Biochemist: The target is an FAD synthase from the Asgard group, possibly just one domain: MAGKRVLAAGKFDILHLGHIAYLEQARELAGEDGELIVVIARDSTIVRERGAPPVFPQEQRRRLVQSLRVVDKAVIGYEGADPSRIVTEYRPDVIALGYDQRLDVEKLQQQLRSHGITVDVVRLEKRSADGLSSSTRIRKRIIEYYKNNGTVR

The starting design is a 94-residue minibinder: DLSSEDVEEKILKSLKNFEEGGPAIFLVHVAIKIKVESLSPEVREKLKVFYEEQLDQIEFWLEMVKDNESQKEDRKVVQKIYNLFKEYLKKLNS

A model of the two together, with the target as the first chain:
Amino acid sequence: MAGKRVLAAGKFDILHLGHIAYLEQARELAGEDGELIVVIARDSTIVRERGAPPVFPQEQRRRLVQSLRVVDKAVIGYEGADPSRIVTEYRPDVIALGYDQRLDVEKLQQQLRSHGITVDVVRLEKRSADGLSSSTRIRKRIIEYYKNNGTVR
Amino acid sequence: DLSSEDVEEKILKSLKNFEEGGPAIFLVHVAIKIKVESLSPEVREKLKVFYEEQLDQIEFWLEMVKDNESQKEDRKVVQKIYNLFKEYLKKLNS
Repeated sequence: MAGKRVLAAGKFDILHLGHIAYLEQARELAGEDGELIVVIARDSTIVRERGAPPVFPQEQRRRLVQSLRVVDKAVIGYEGADPSRIVTEYRPDVIALGYDQRLDVEKLQQQLRSHGITVDVVRLEKRSADGLSSSTRIRKRIIEYYKNNGTVR
Repeated sequence: DLSSEDVEEKILKSLKNFEEGGPAIFLVHVAIKIKVESLSPEVREKLKVFYEEQLDQIEFWLEMVKDNESQKEDRKVVQKIYNLFKEYLKKLNS
């Protein structure tokens, strides 16, 4: 049974168990003999889309994700909104979307097919994760902690 | 052609989405297209807080990557957004 190359994508700023649940599901799609490639959003893309930079710069985020046991390769994405470039370079069998990621699947597949590329797109489920499951919530918790405990280092 | 009330509702929704970790591209568009005079004092104050916080975060980020040659183009993009926010914040404070 041949393994699959799976492409996952995200910011992966302050890592948390929500990230791990997503990547574990993506790894399951690849299978034991497959490969999970993770695309890390560029810092400029994050600022363009949110008006806020990430806590960690992109190479740091890439290295942290690369260190996860379920990840075979972590790469930094390209500037711009066109996902076809990264898909053309890595030629995955499957793109694993997080439950809340927006993508016009039909338009992407049509564009890729015009370049001779066929890829399955699988939207993963939200799995429960204990504790903080959002980089933004983690940042807020740290800020609130110091507001309430003003003299603690 | 959005009404002033519709624009404010979209701003408030975008601020909520931002706080929840979601997309907030409209807040970048606000700094480009929305006149401060069309906004209520409450919305102006929320935007002041948002842009002040992001200017500080962007300054910290720019310092972290200032000598990183591989991020030269990223810095240019981010610097443009910084300048937009800074100019808009001046208008919010005038």

Where do they meet?

Structural biologist: Mainly along target residues R42 to Q58, with K140 nearby. The binder's G21 to I25 stretch makes backbone hydrogen bonds with target E49 and R50. Binder helix 3 covers the target's P53 and P57, and helix 4 lies along its S44, V47 and R48. Every structure and binding outcome here is computed, with no measurement behind it.

Biochemist: What happens with I25V, D74E and V77A in the binder?

Structural biologist: This variant is predicted to bind more weakly. V25 loses isoleucine's backbone pairing with target E49. E74 still hydrogen-bonds to target S44, but gives up the R42 salt bridge and the Q58 bond, and sits near acidic D43 and E79. A77 no longer reaches S44. Any of these could contribute.

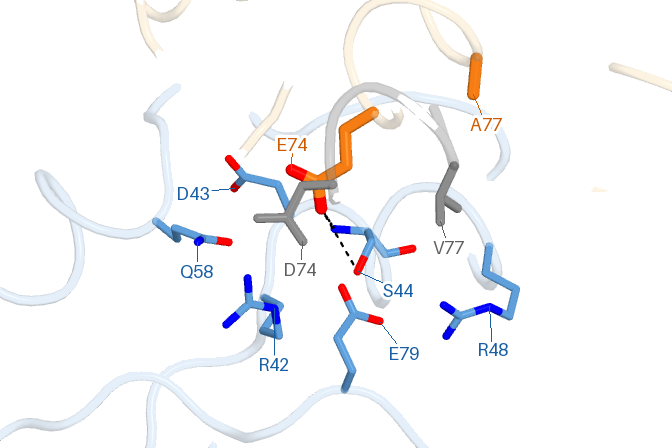
D74E and V77A near target R42, S44 and Q58, with old side chains gray, new ones orange and target residues blue. Here and below, any dashes link polar atoms that lie close in one sampled model; a bond that most other predictions lack is treated as absent in the text.

Biochemist: And I25T alone?

Structural biologist: Predicted affinity decreases sharply. Threonine only grazes target R48 and E49, and the backbone pairing disappears. Since valine also loses it, isoleucine's larger hydrophobic side chain probably holds this backbone in place.

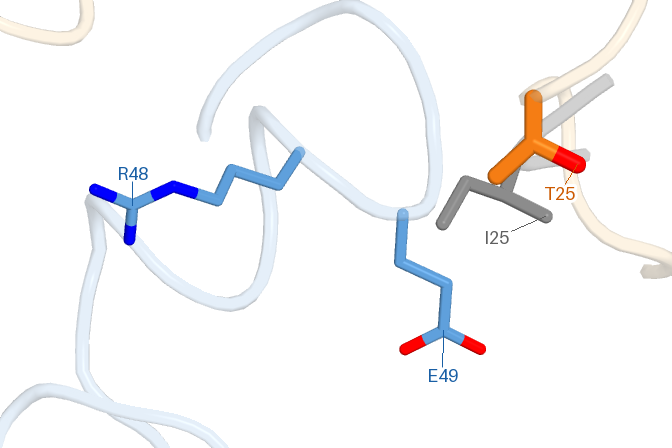
I25T beside target R48 and E49.

Biochemist: How about F18Y, Q54R and I58G?

Structural biologist: Together they are predicted to be neutral. Y18 stays against target R50 but leaves A52, and G58 nearly loses target P53. Meanwhile R54 settles against target G51 and A52, and binder Y82 picks up V47 and G51. Gains may offset losses.

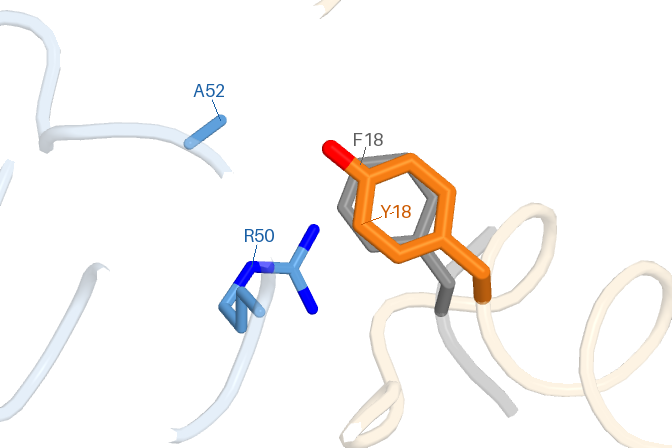
F18Y beside target R50 and A52.

Biochemist: What does P23F do in the binder's loop?

Structural biologist: It ranks far lower, with no reliable placement on the target. Proline only brushes target E49, so its value may lie in shaping the backbone that binds E49 and R50. Phenylalanine may also be too bulky.

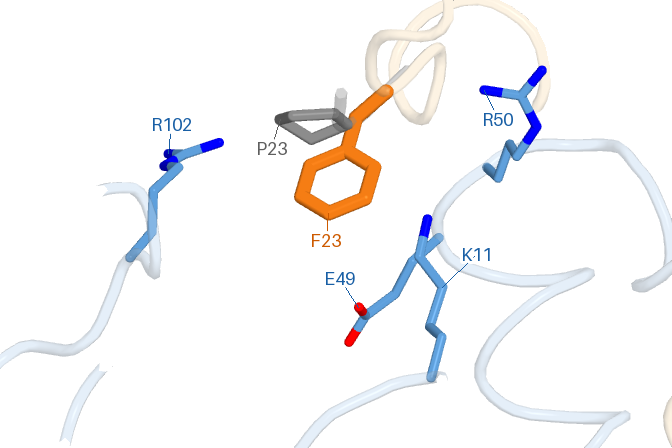
P23F with target K11, E49, R50 and R102.

Biochemist: Take D6E, P41K and Q71D.

Structural biologist: They are predicted to destabilize the complex. Binder positions 6 and 41 make no consistent target contact either way. Q71 hydrogen-bonds to target D43 and Q58, whereas D71 keeps only the Q58 bond and brings negative charge near D43. Repulsion is plausible, though this substitution isn't isolated.

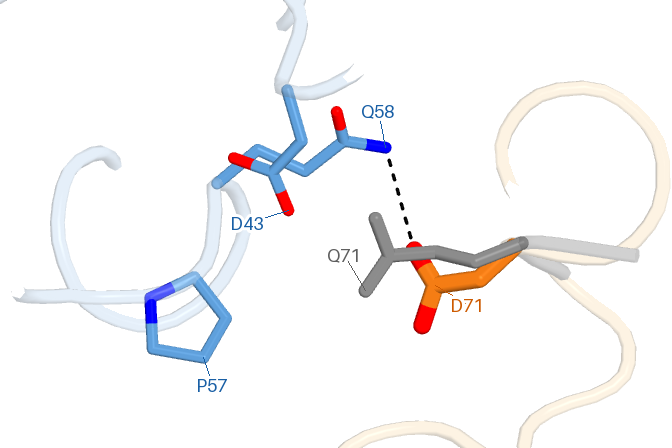
Q71D near target D43 and Q58.

Biochemist: What about W61I, V77H and I81M?

Structural biologist: The set is predicted to be strongly deleterious, and the binding mode becomes uncertain. In the parent sequence, W61 lies against target P53 and hydrogen-bonds to D43, which an isoleucine side chain cannot do. V77 touches target S44, and I81 touches V47 and R48. This variant can't apportion blame.

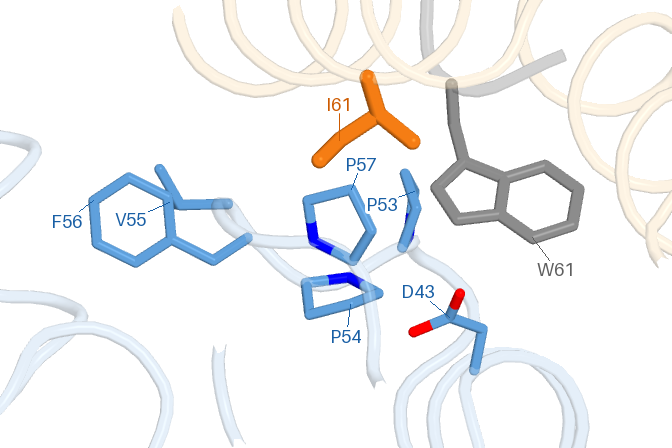
W61I near target D43, P53 and P57.

Biochemist: And E19D, in helix 1?

Structural biologist: It is predicted to bind much more weakly. E19 has a backbone hydrogen bond to target K140. The shorter aspartate forms a salt bridge there instead, but the binder shifts: F18 leaves target R50 and A52, and A24 loses its pairing with E49. The ion pair seems to come at the expense of the neighboring fit.

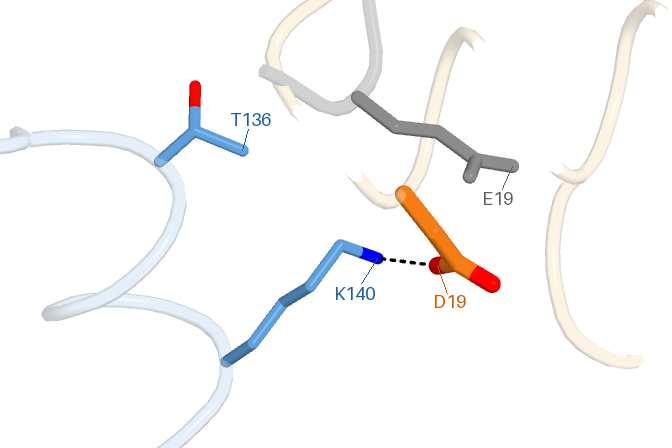
E19D near target T136 and K140.

Biochemist: Suppose F18Y comes with E20D and M64K.

Structural biologist: That variant ranks far lower and has no trustworthy docked structure. F18Y appeared in a neutral combination, so suspicion leans toward the others. E20 only skims target S134 and T136, while M64 rests on P57, a nonpolar surface that may suit lysine poorly.

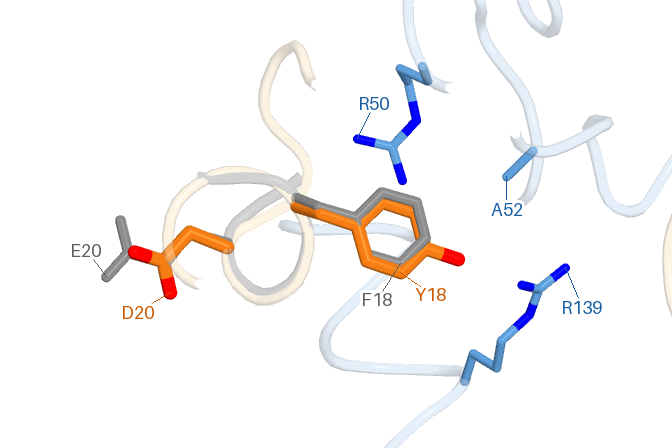
F18Y and E20D near target R50, A52 and R139, with the variant laid onto the earlier design's pose.

Biochemist: What does Q54V do alone?

Structural biologist: Predicted affinity decreases steeply, and the binder's position is unresolved. Q54 has just glancing contact with target G51 and A52, so contacts don't explain this. Valine's branching may disturb helix 3.

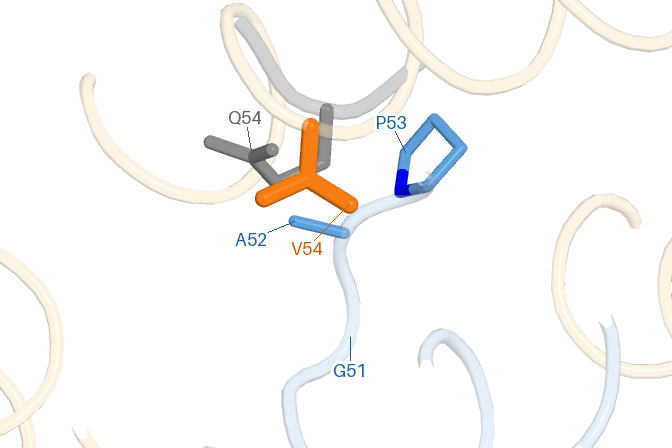
Q54V near target G51, A52 and P53, with the variant laid onto the earlier design's pose.

Biochemist: How do P23D, M64Q and F85H fare?

Structural biologist: They are predicted to be deleterious. D23 meets target R50, and Q64 keeps P57 while adding contact with V152 and a hydrogen bond to the V55 backbone. But H85 largely lets go of target G51, and binder Q57, D74 and V78 lose some packing. The additions apparently don't compensate.

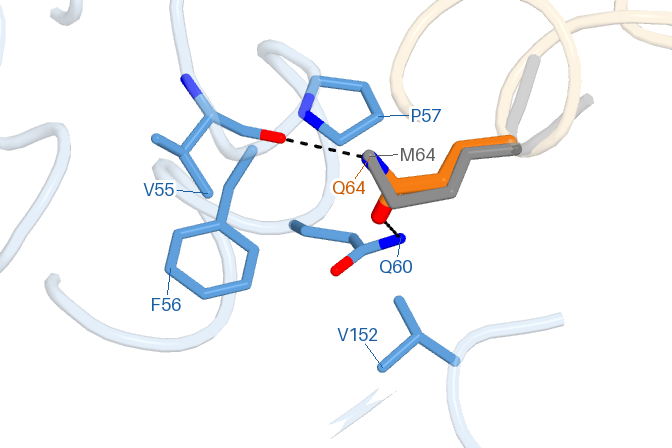
M64Q near target V55, P57 and V152, with the old binder laid onto the new pose.

Biochemist: And A24Y, V78F and I81S?

Structural biologist: These are predicted to destabilize the complex severely, leaving no dependable pose. A24 pairs with the target E49 backbone and nestles against R50, while V78 and I81 flank target V47. The aromatic rings may crowd these spots, and serine removes hydrophobic surface.

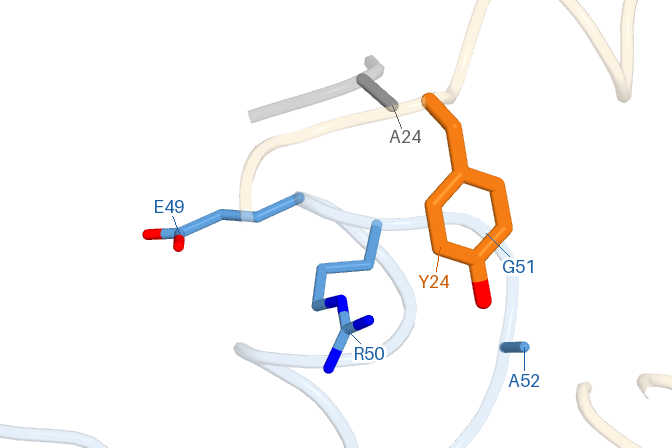
A24Y beside target E49, R50, G51 and A52.

Biochemist: What about I34V, L62F and N68S?

Structural biologist: This variant is predicted to bind more tightly and becomes the parent sequence. None of these positions steadily contacts the target, before or after. Binder D74 gains a hydrogen bond to the target S44 backbone, but that also appears in the lower-ranked variant containing Q71D. A subtle change in the binder's own packing is possible, but contacts don't settle it.

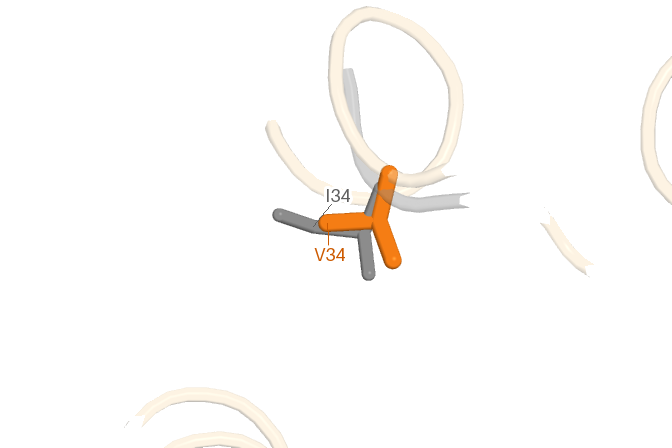
I34V, with no target residue close enough to draw.

Biochemist: On that parent sequence, what does D67G do?

Structural biologist: It ranks about the same and isn't kept. Neither side chain nor backbone at this loop position holds a target contact, which fits the indifference.

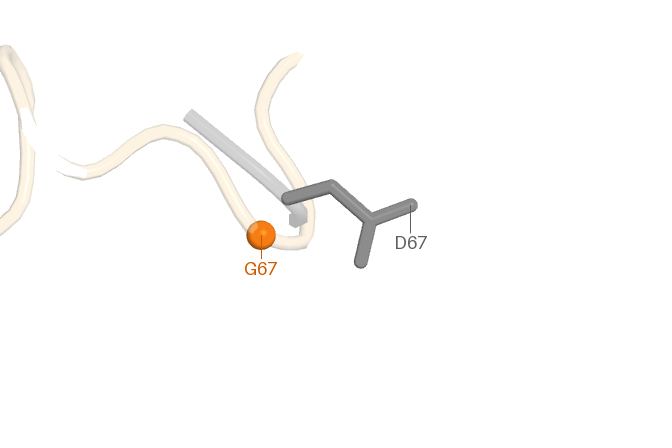
D67G, with no target residue close enough to draw.

Biochemist: And Q57R, in helix 3?

Structural biologist: Predicted affinity increases, and the substitution joins the parent sequence. Glutamine simply leans on target P53. Arginine keeps that contact, hydrogen-bonds to the P53 backbone and reaches target R139, while binder Q54 closes onto G51. Its length and hydrogen-bond donors probably outweigh the like charge of R139.

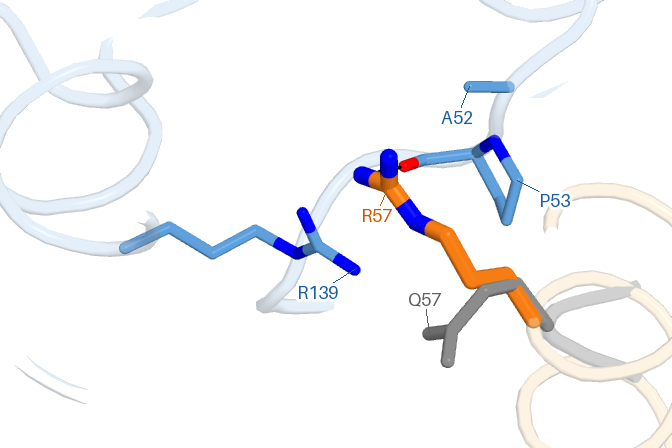
Q57R near target A52, P53 and R139.

Biochemist: What happens with Q54K?

Structural biologist: It is predicted to bind more weakly. Lysine keeps target G51 and adds A52, which binder R57 now touches too, but F18 loses A52. Displacing F18 or adding charge beside R57 could be costly. The earlier neutral variant with R54 also lost that position 18 contact, but had other substitutions and lacked R57.

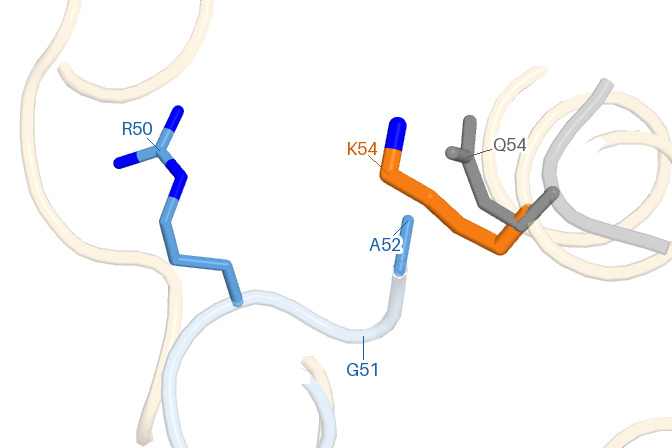
Q54K near target R50, G51 and A52.

Biochemist: And V77H by itself?

Structural biologist: It is predicted to be neutral, so the parent sequence stands. Histidine trades contact with target S44 for E79. That tolerance points toward W61I or I81M in the earlier trio, although the background differs.

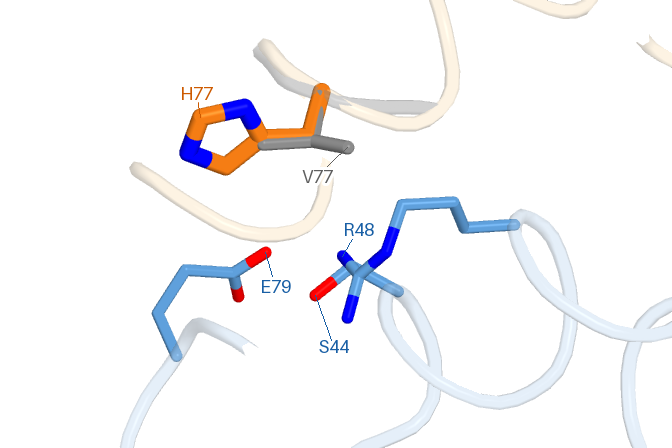
V77H near target S44, R48 and E79.

Biochemist: Which design comes out best?

Structural biologist: The one carrying I34V, Q57R, L62F and N68S: DLSSEDVEEKILKSLKNFEEGGPAIFLVHVAIKVKVESLSPEVREKLKVFYEEQLDRIEFWFEMVKDSESQKEDRKVVQKIYNLFKEYLKKLNS

It ranks far higher than the start, with a confidently predicted interface. Its model also shows salt bridges from binder E19 to target K140 and from binder E53 to target R139, perhaps easing R57's approach.

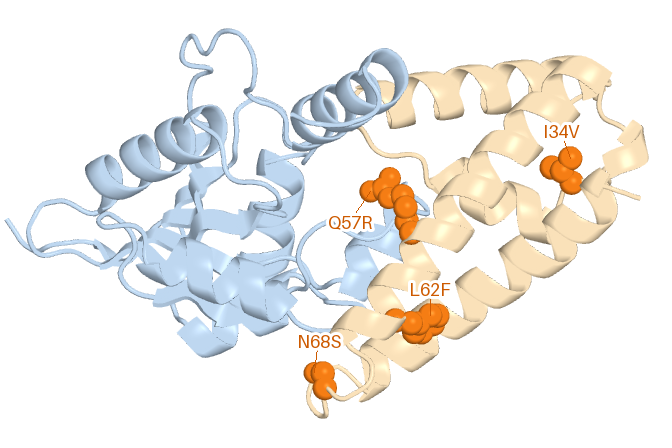
The final complex, with the target pale blue, the binder pale orange and side chains differing from the start as orange spheres.

Biochemist: So what does this target want?

Structural biologist: The predictions favor a binder loop whose backbone meets target E49 and R50, supported by P23, a small A24 and hydrophobic I25, with aromatic F18 and full-length E19 alongside. Around target G51 to P53, they favor glutamine at binder position 54 and arginine at 57.

The evidence elsewhere comes from combined substitutions. It favors keeping W61 across target D43 and P53, nonpolar M64 on P57, and hydrophobic V78, I81 and F85 along V47 to G51. Neutral Q71 suits target D43 and Q58, and short, acidic D74 suits R42 and S44. Binder positions 67 and 77 show some latitude.

The predictions argue against shrinking I25 or E19, placing phenylalanine at 23 or valine or lysine at 54, and probably adding negative charge beside target D43.